A binder for this site has to deal with mixed chemistry: acidic aspartates and polar amides lie close to greasy methionines and to glycines that leave the backbone exposed, across helices and loops. The target is a DUF937 domain-containing protein from Acidimicrobiales, possibly just one domain of it.

Target sequence: MDLRDAFGDGTGLLDQVVALIRRDGLMDLIGGLNQVGADDQTTSWMGPGANEPVSADRVRDALGPTRSQEIATALGVSTDDVAAGMARLLPLVVDRLTPDGTYPDDERLDSTDLSDIDLVALLGPG

The starting design is a 64-residue minibinder that meets the site with two helices: SEEEAKKEMREILEEIFFALQKAQLHLKRFVKRHGGGPAEIAKELIEKLKKRARELYVIYKALA

Folding the sequences together gives this model.
Amino acid sequence: MDLRDAFGDGTGLLDQVVALIRRDGLMDLIGGLNQVGADDQTTSWMGPGANEPVSADRVRDALGPTRSQEIATALGVSTDDVAAGMARLLPLVVDRLTPDGTYPDDERLDSTDLSDIDLVALLGPG
Amino acid sequence: SEEEAKKEMREILEEIFFALQKAQLHLKRFVKRHGGGPAEIAKELIEKLKKRARELYVIYKALA
């Protein structure tokens, strides 16, 4: 699936993901994904090695309808697009925020460099 | 204050939760490298850690 029509260069989606983590906490997001069966995927994101993918459906279930619609409205996209885009982006963002598997506090969130993520490639076909 | 105590408790729960996540990763790698009795023990531990992490999440959400 090619999501570049929905998200352009992806910076808006990245900003929304970081804002969600800052507002609600990374444990809220990871724990919510675990509740819908993504335990193995989220575990893989927090250590060295390949990140296991998560389905858009599980992301949608973990976010819930309110948060999905808020992000969709902010970006001018559908909630399907939000779920699909976040499913691609979350493994990388979580991996970067938890390089040693420890919880990122506000200082870590402010200081973590996410600018080297190739958002155009991430959101392209495939 | 109560708000300071809640913040501190949430931080403790976050620390424990991510330690449980990390332990699961290490055990999963163990299972990939080894078989037999020790691998079966590791698989059992993984399931126990998943359960505890889910329980901590419930507490964390109730605290908010």

Every structure here is computed, and every effect is a prediction drawn from the modelled interface, not a measurement. Each candidate adds mutations to the reference, the best binder up to that point, and is compared with it.

## Candidate 1: Q21Y and Q24E

This pair of first-helix mutations is predicted to impair binding severely. In the reference, binder Gln21 hydrogen-bonds to target Asn34 and Thr42 and rests against Met46, while binder Gln24 only grazes target Thr43. The candidate cannot be placed reliably. Tyrosine may be too bulky, or glutamate unwelcome on an acidic target, but the two effects cannot be separated.

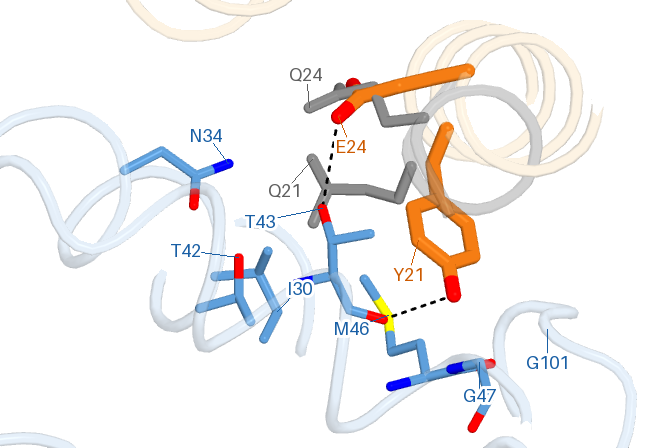
Q21Y and Q24E near target Asn34, Thr42, Thr43 and Met46, with old side chains gray, new ones orange and target residues blue. Throughout, dashed lines are the polar contacts of just the one model drawn; the discussion ignores those that don't recur across predictions.

## Candidate 2: R29E

R29E leaves predicted binding essentially unchanged. Binder Arg29 only brushes target Pro48, and glutamate finds no lasting partner. The position seems too peripheral for a charge reversal to matter.

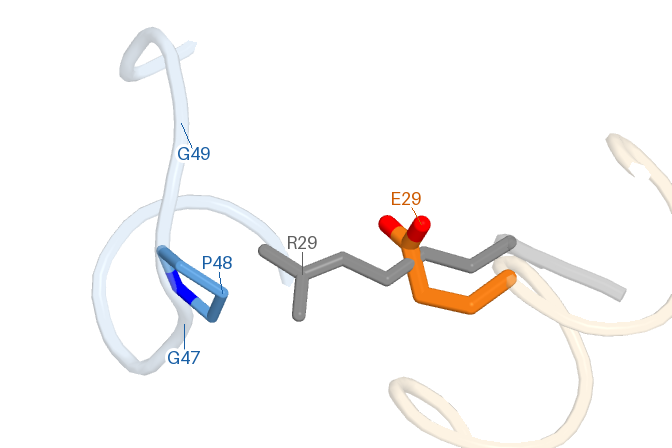
R29E beside target Gly47, Pro48 and Gly49.

## Candidate 3: K28I

K28I comes out behind in the prediction. Binder Lys28 lies against target Asp40, forming a salt bridge and a hydrogen bond to its backbone. Isoleucine, short and uncharged, can do neither and merely skims target Thr43, which probably explains the loss.

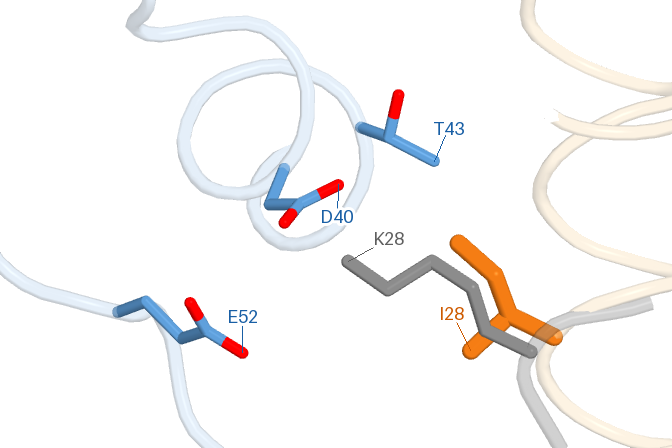
K28I near target Asp40 and Thr43.

## Candidate 4: Q21M and L25N

Together, Q21M and L25N are predicted to strengthen binding. Binder Met21 gives up glutamine's hydrogen bonds and settles against target Thr42, Thr43 and Met46. Binder Leu25 lies on target Thr43 and Gly47, whereas its replacement keeps the Thr43 contact and hydrogen-bonds to that residue's backbone. Binder Lys28 loses its bond to the target Asp40 backbone.

Polar and nonpolar side chains have traded places, perhaps matching the surface better, though neither mutation can be credited alone. Both are carried forward in the new reference.

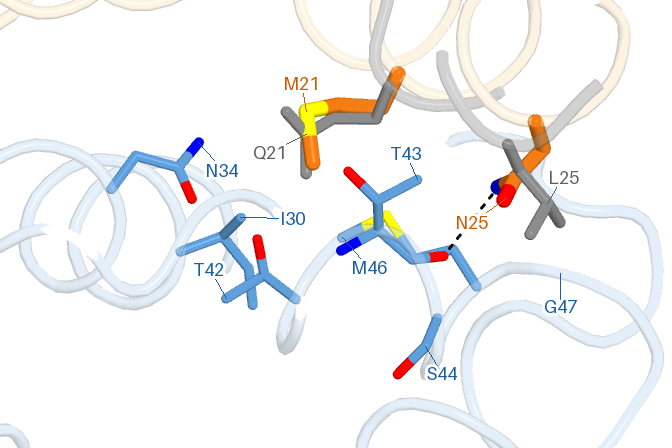
Q21M and L25N with target Asn34, Thr42, Thr43, Met46 and Gly47.

## Candidate 5: L56W

L56W, on the second helix, gives a predicted loss. Leucine and tryptophan alike make only glancing contact with target Met27, so the larger ring adds no real packing. The contacts do not explain the decline.

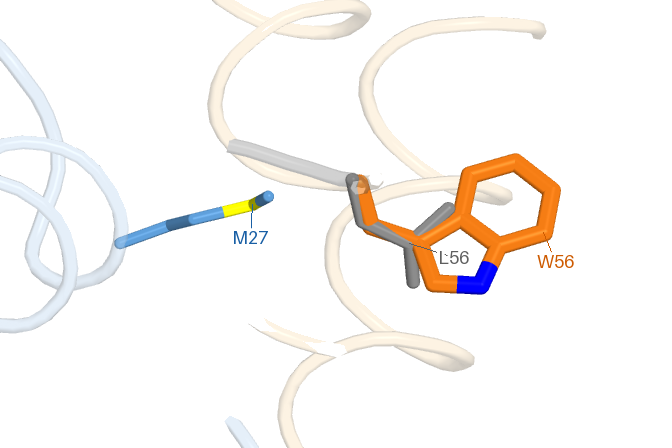
L56W near target Met27.

## Candidate 6: F17M

With F17M, the design is predicted to bind more tightly. Binder Phe17 covers target Met27, Ile30 and Gly31, while methionine retains only Met27. Next door, however, binder Phe18 leaves target Leu26 and reaches Thr98, Gly101 and Thr102. Binder Arg29 and Tyr60 lose contact with target Pro48 and Met27, respectively.

A slimmer, flexible side chain may let the neighbouring ring settle against the target's loop. This candidate becomes the reference.

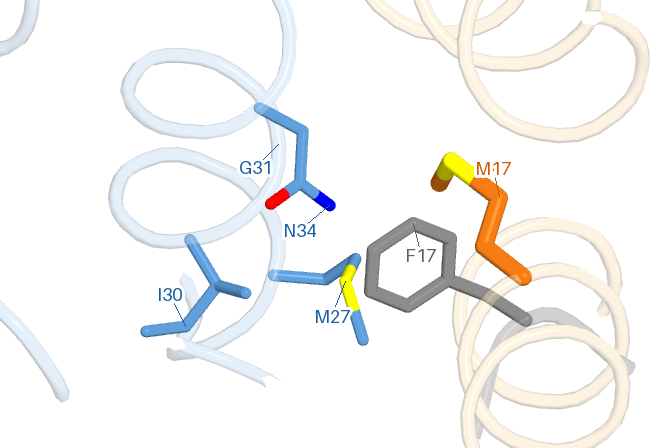
F17M beside target Met27, Ile30 and Gly31.

## Candidate 7: K50H

A large predicted loss follows from K50H. Binder Lys50, on the second helix, rests on target Asp39 and forms a salt bridge with Asp40. Histidine hydrogen-bonds to Asp39, but it is shorter and mostly neutral, and the bridge disappears. Binder Gln24 and Lys28 also lose their contacts with target Thr43. A hydrogen bond appears to be a poor substitute for the charge pair.

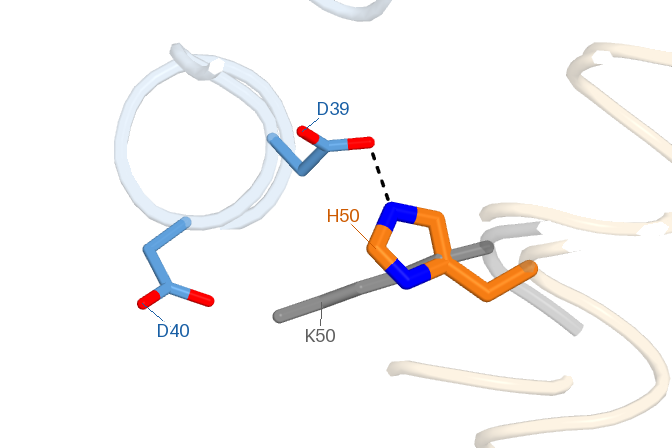
K50H facing target Asp39 and Asp40.

## Candidate 8: E14W

E14W comes out far behind in the prediction. Binder Glu14 lies against target Met27 and Tyr103. Tryptophan keeps both, spreads onto Leu26, Met46, Thr98 and Pro104, and hydrogen-bonds to the Gly101 backbone, with nearby binder residues gaining contacts too.

Binder Phe18, though, loses target Met27, Thr98 and Thr102. The rings probably compete for one patch, so a richer set of contacts need not mean a better fit.

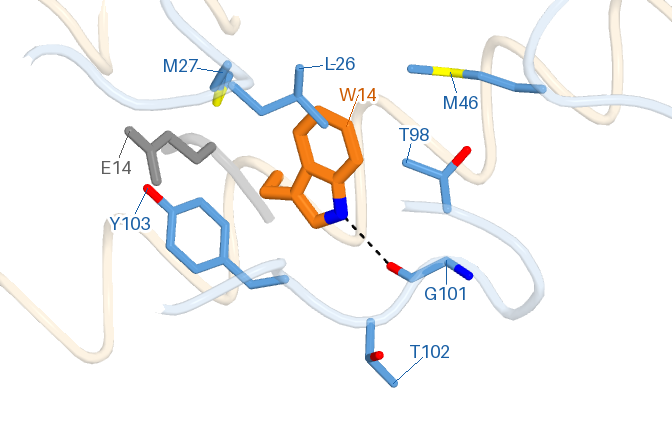
E14W among target Leu26, Met27, Met46, Thr98, Gly101 and Tyr103.

## Candidate 9: R29F

Predicted binding stays about level with R29F. The arginine's faint touch on target Pro48 goes, and phenylalanine makes no stable contact. Like glutamate before it, the ring seems to lie outside the working interface.

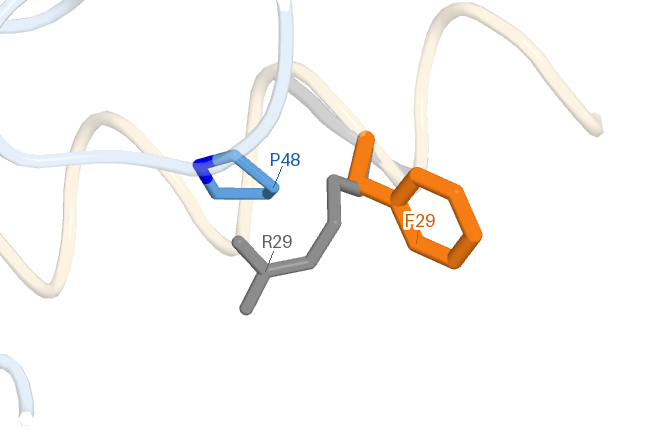
R29F near target Pro48.

## Candidate 10: N25L and K50R

The combination of N25L and K50R is predicted to weaken binding. The restored leucine lies on target Thr43 and Gly47 but cannot make asparagine's backbone hydrogen bond, and binder Met21, Gln24 and Lys28 all lose contact with Thr43. Binder Arg50 keeps the salt bridge to target Asp40 and adds one to Asp39. The loosening around Thr43 is a plausible cause, although either mutation could be responsible.

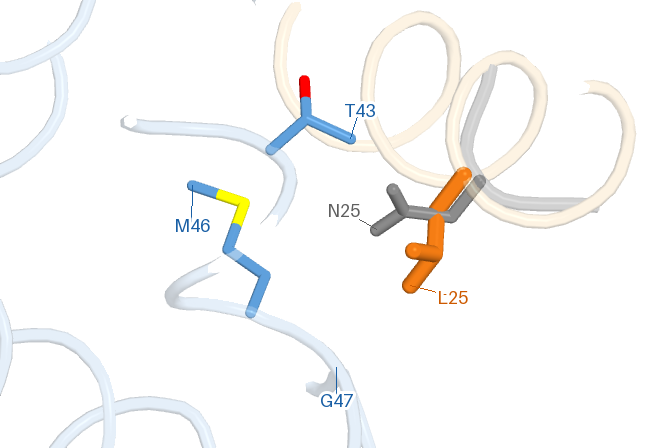
N25L beside target Thr43, Met46 and Gly47.

## Candidate 11: Y57F

Y57F makes little difference to predicted binding. Binder Tyr57, on the second helix, lies across target Asp28, Gly31, Gly32 and Gln35 and hydrogen-bonds to the backbone of Asp28 and Gly32. Phenylalanine loses the bonds but keeps the packing, while binder Tyr60 regains target Met27. The flat ring over the glycines probably matters more than its hydroxyl.

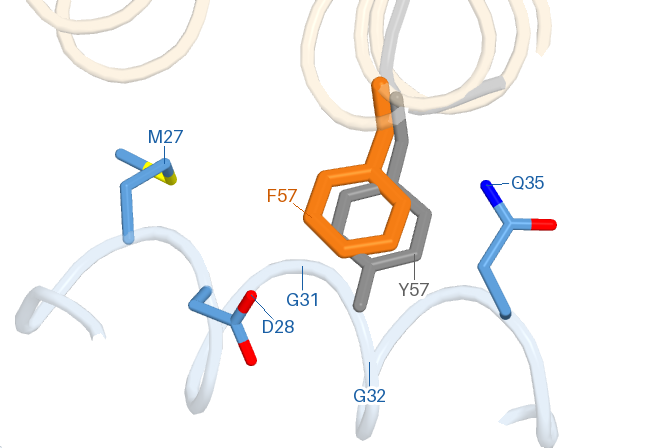
Y57F over target Asp28, Gly31, Gly32 and Gln35.

## Candidate 12: E15D and K50L

With E15D and K50L, the binder is predicted to bind much more weakly. Binder Glu15 has only marginal contact with target Tyr103, whereas Lys50 supplies a salt bridge to target Asp40 that leucine cannot. No dependable binding arrangement emerges. Losing that charge would fit the K50H result, but E15D may contribute.

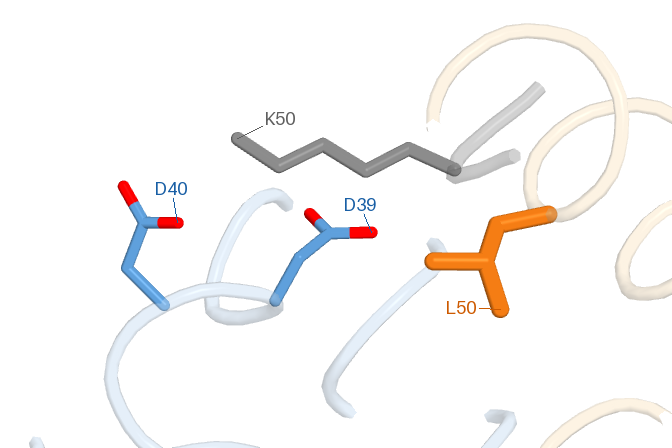
K50L near target Asp39 and Asp40, with the candidate laid onto the reference's pose.

## Candidate 13: F18R

F18R is predicted to impair binding sharply. Binder Phe18 nestles among target Met27, Met46, Thr98, Gly101, Thr102 and Tyr103, and arginine keeps only Gly101 and Thr102. Binder Lys22 also loses its packing and backbone hydrogen bond at target Gly101. A charged chain is probably a poor match for a patch lined by methionines and tyrosine.

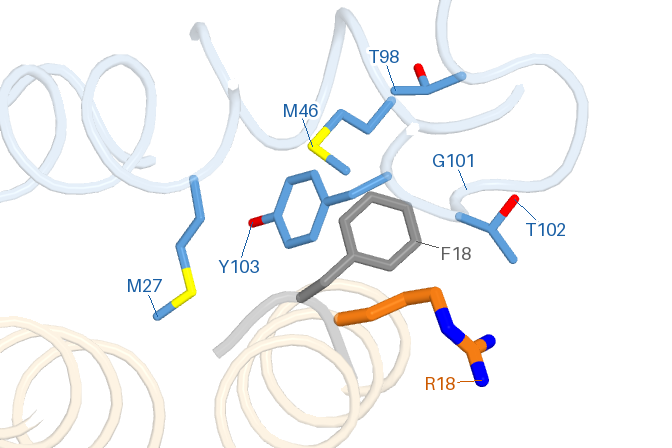
F18R among target Met27, Met46, Thr98, Gly101, Thr102 and Tyr103.

## Candidate 14: F18W

F18W brings a predicted gain. Tryptophan keeps all of phenylalanine's partners, extends to target Ile30 and hydrogen-bonds to the Gly101 backbone. Binder Lys22 moves from target Gly101 to Met46, and binder Tyr60 regains target Met27. The indole seems to fill the nonpolar patch more fully while offering its NH to the loop. This candidate is the new reference.

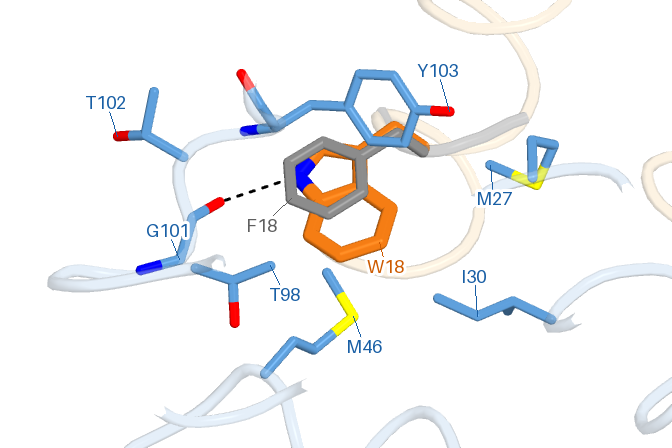
F18W among target Met27, Ile30, Met46, Thr98, Gly101 and Tyr103.

## Candidate 15: K28Y

K28Y is predicted to weaken binding. Binder Lys28 now pairs its salt bridge to target Asp40 with a hydrogen bond to Thr43. Tyrosine holds no consistent contact, and binder Met21 also slips off Thr43. As with isoleucine, the missing positive charge is a likely cause.

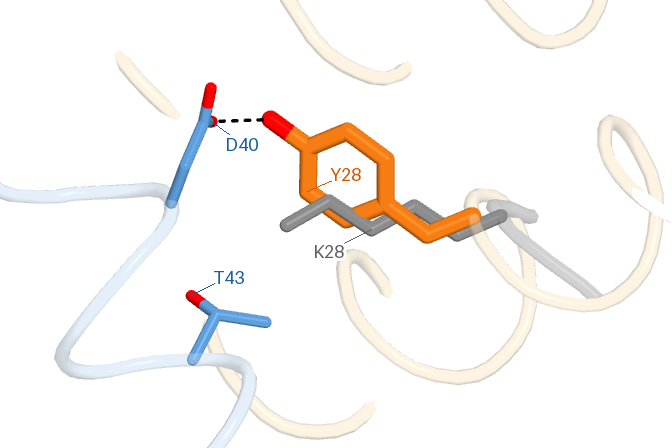
K28Y near target Asp40 and Thr43.

## Candidate 16: Y60F

Y60F comes out roughly even in the prediction. Binder Tyr60, on the second helix, touches target Met27 and Asp28, and phenylalanine keeps only Asp28. Neither the hydroxyl nor the Met27 contact appears to count for much.

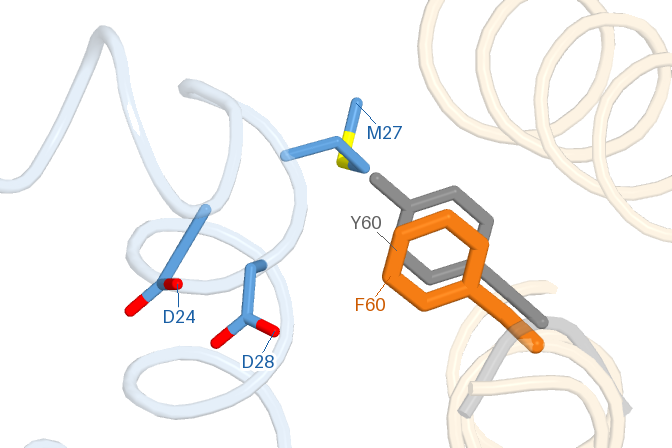
Y60F near target Asp24, Met27 and Asp28.

## The resulting design

Candidate 14 is the best overall, carrying F17M, F18W, Q21M and L25N. It comes out far ahead of the starting design in the prediction, with a confidently modelled interface.

Final sequence: SEEEAKKEMREILEEIMWALMKAQNHLKRFVKRHGGGPAEIAKELIEKLKKRARELYVIYKALA

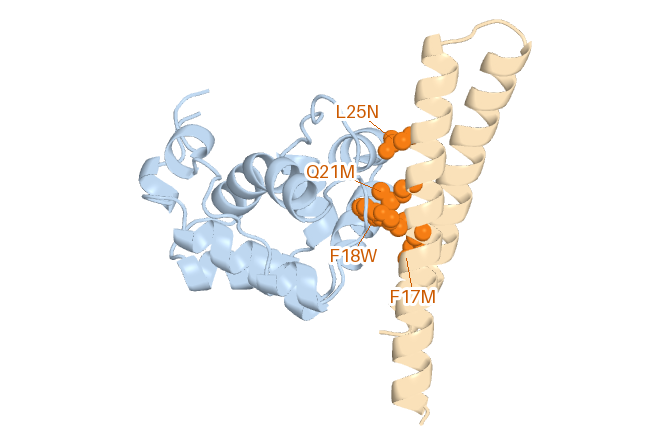
The whole final complex, with the target pale blue, the binder pale orange and side chains that differ from the start as orange spheres.

## What this target wants

The predictions favor a large aromatic at binder position 18, tryptophan best of those tried, between the target's methionines and its Gly101 loop. Beside it, they prefer methionine to phenylalanine at 17. Binder Met21 and Asn25 are favored as a pair, combining packing with a backbone hydrogen bond at target Thr43.

On the acidic side, they favor lysines at binder positions 28 and 50, both bridging to target Asp40. Binder Arg54 and Lys61 form further salt bridges, to target Asp39 and Asp28, but are untested. Either tyrosine or phenylalanine serves at binder positions 57 and 60, and position 29 tolerates very different side chains.

The predictions argue against uncharged replacements at binder positions 28 and 50, arginine at 18, tryptophan at 14 or 56, and tyrosine at 21 combined with glutamate at 24.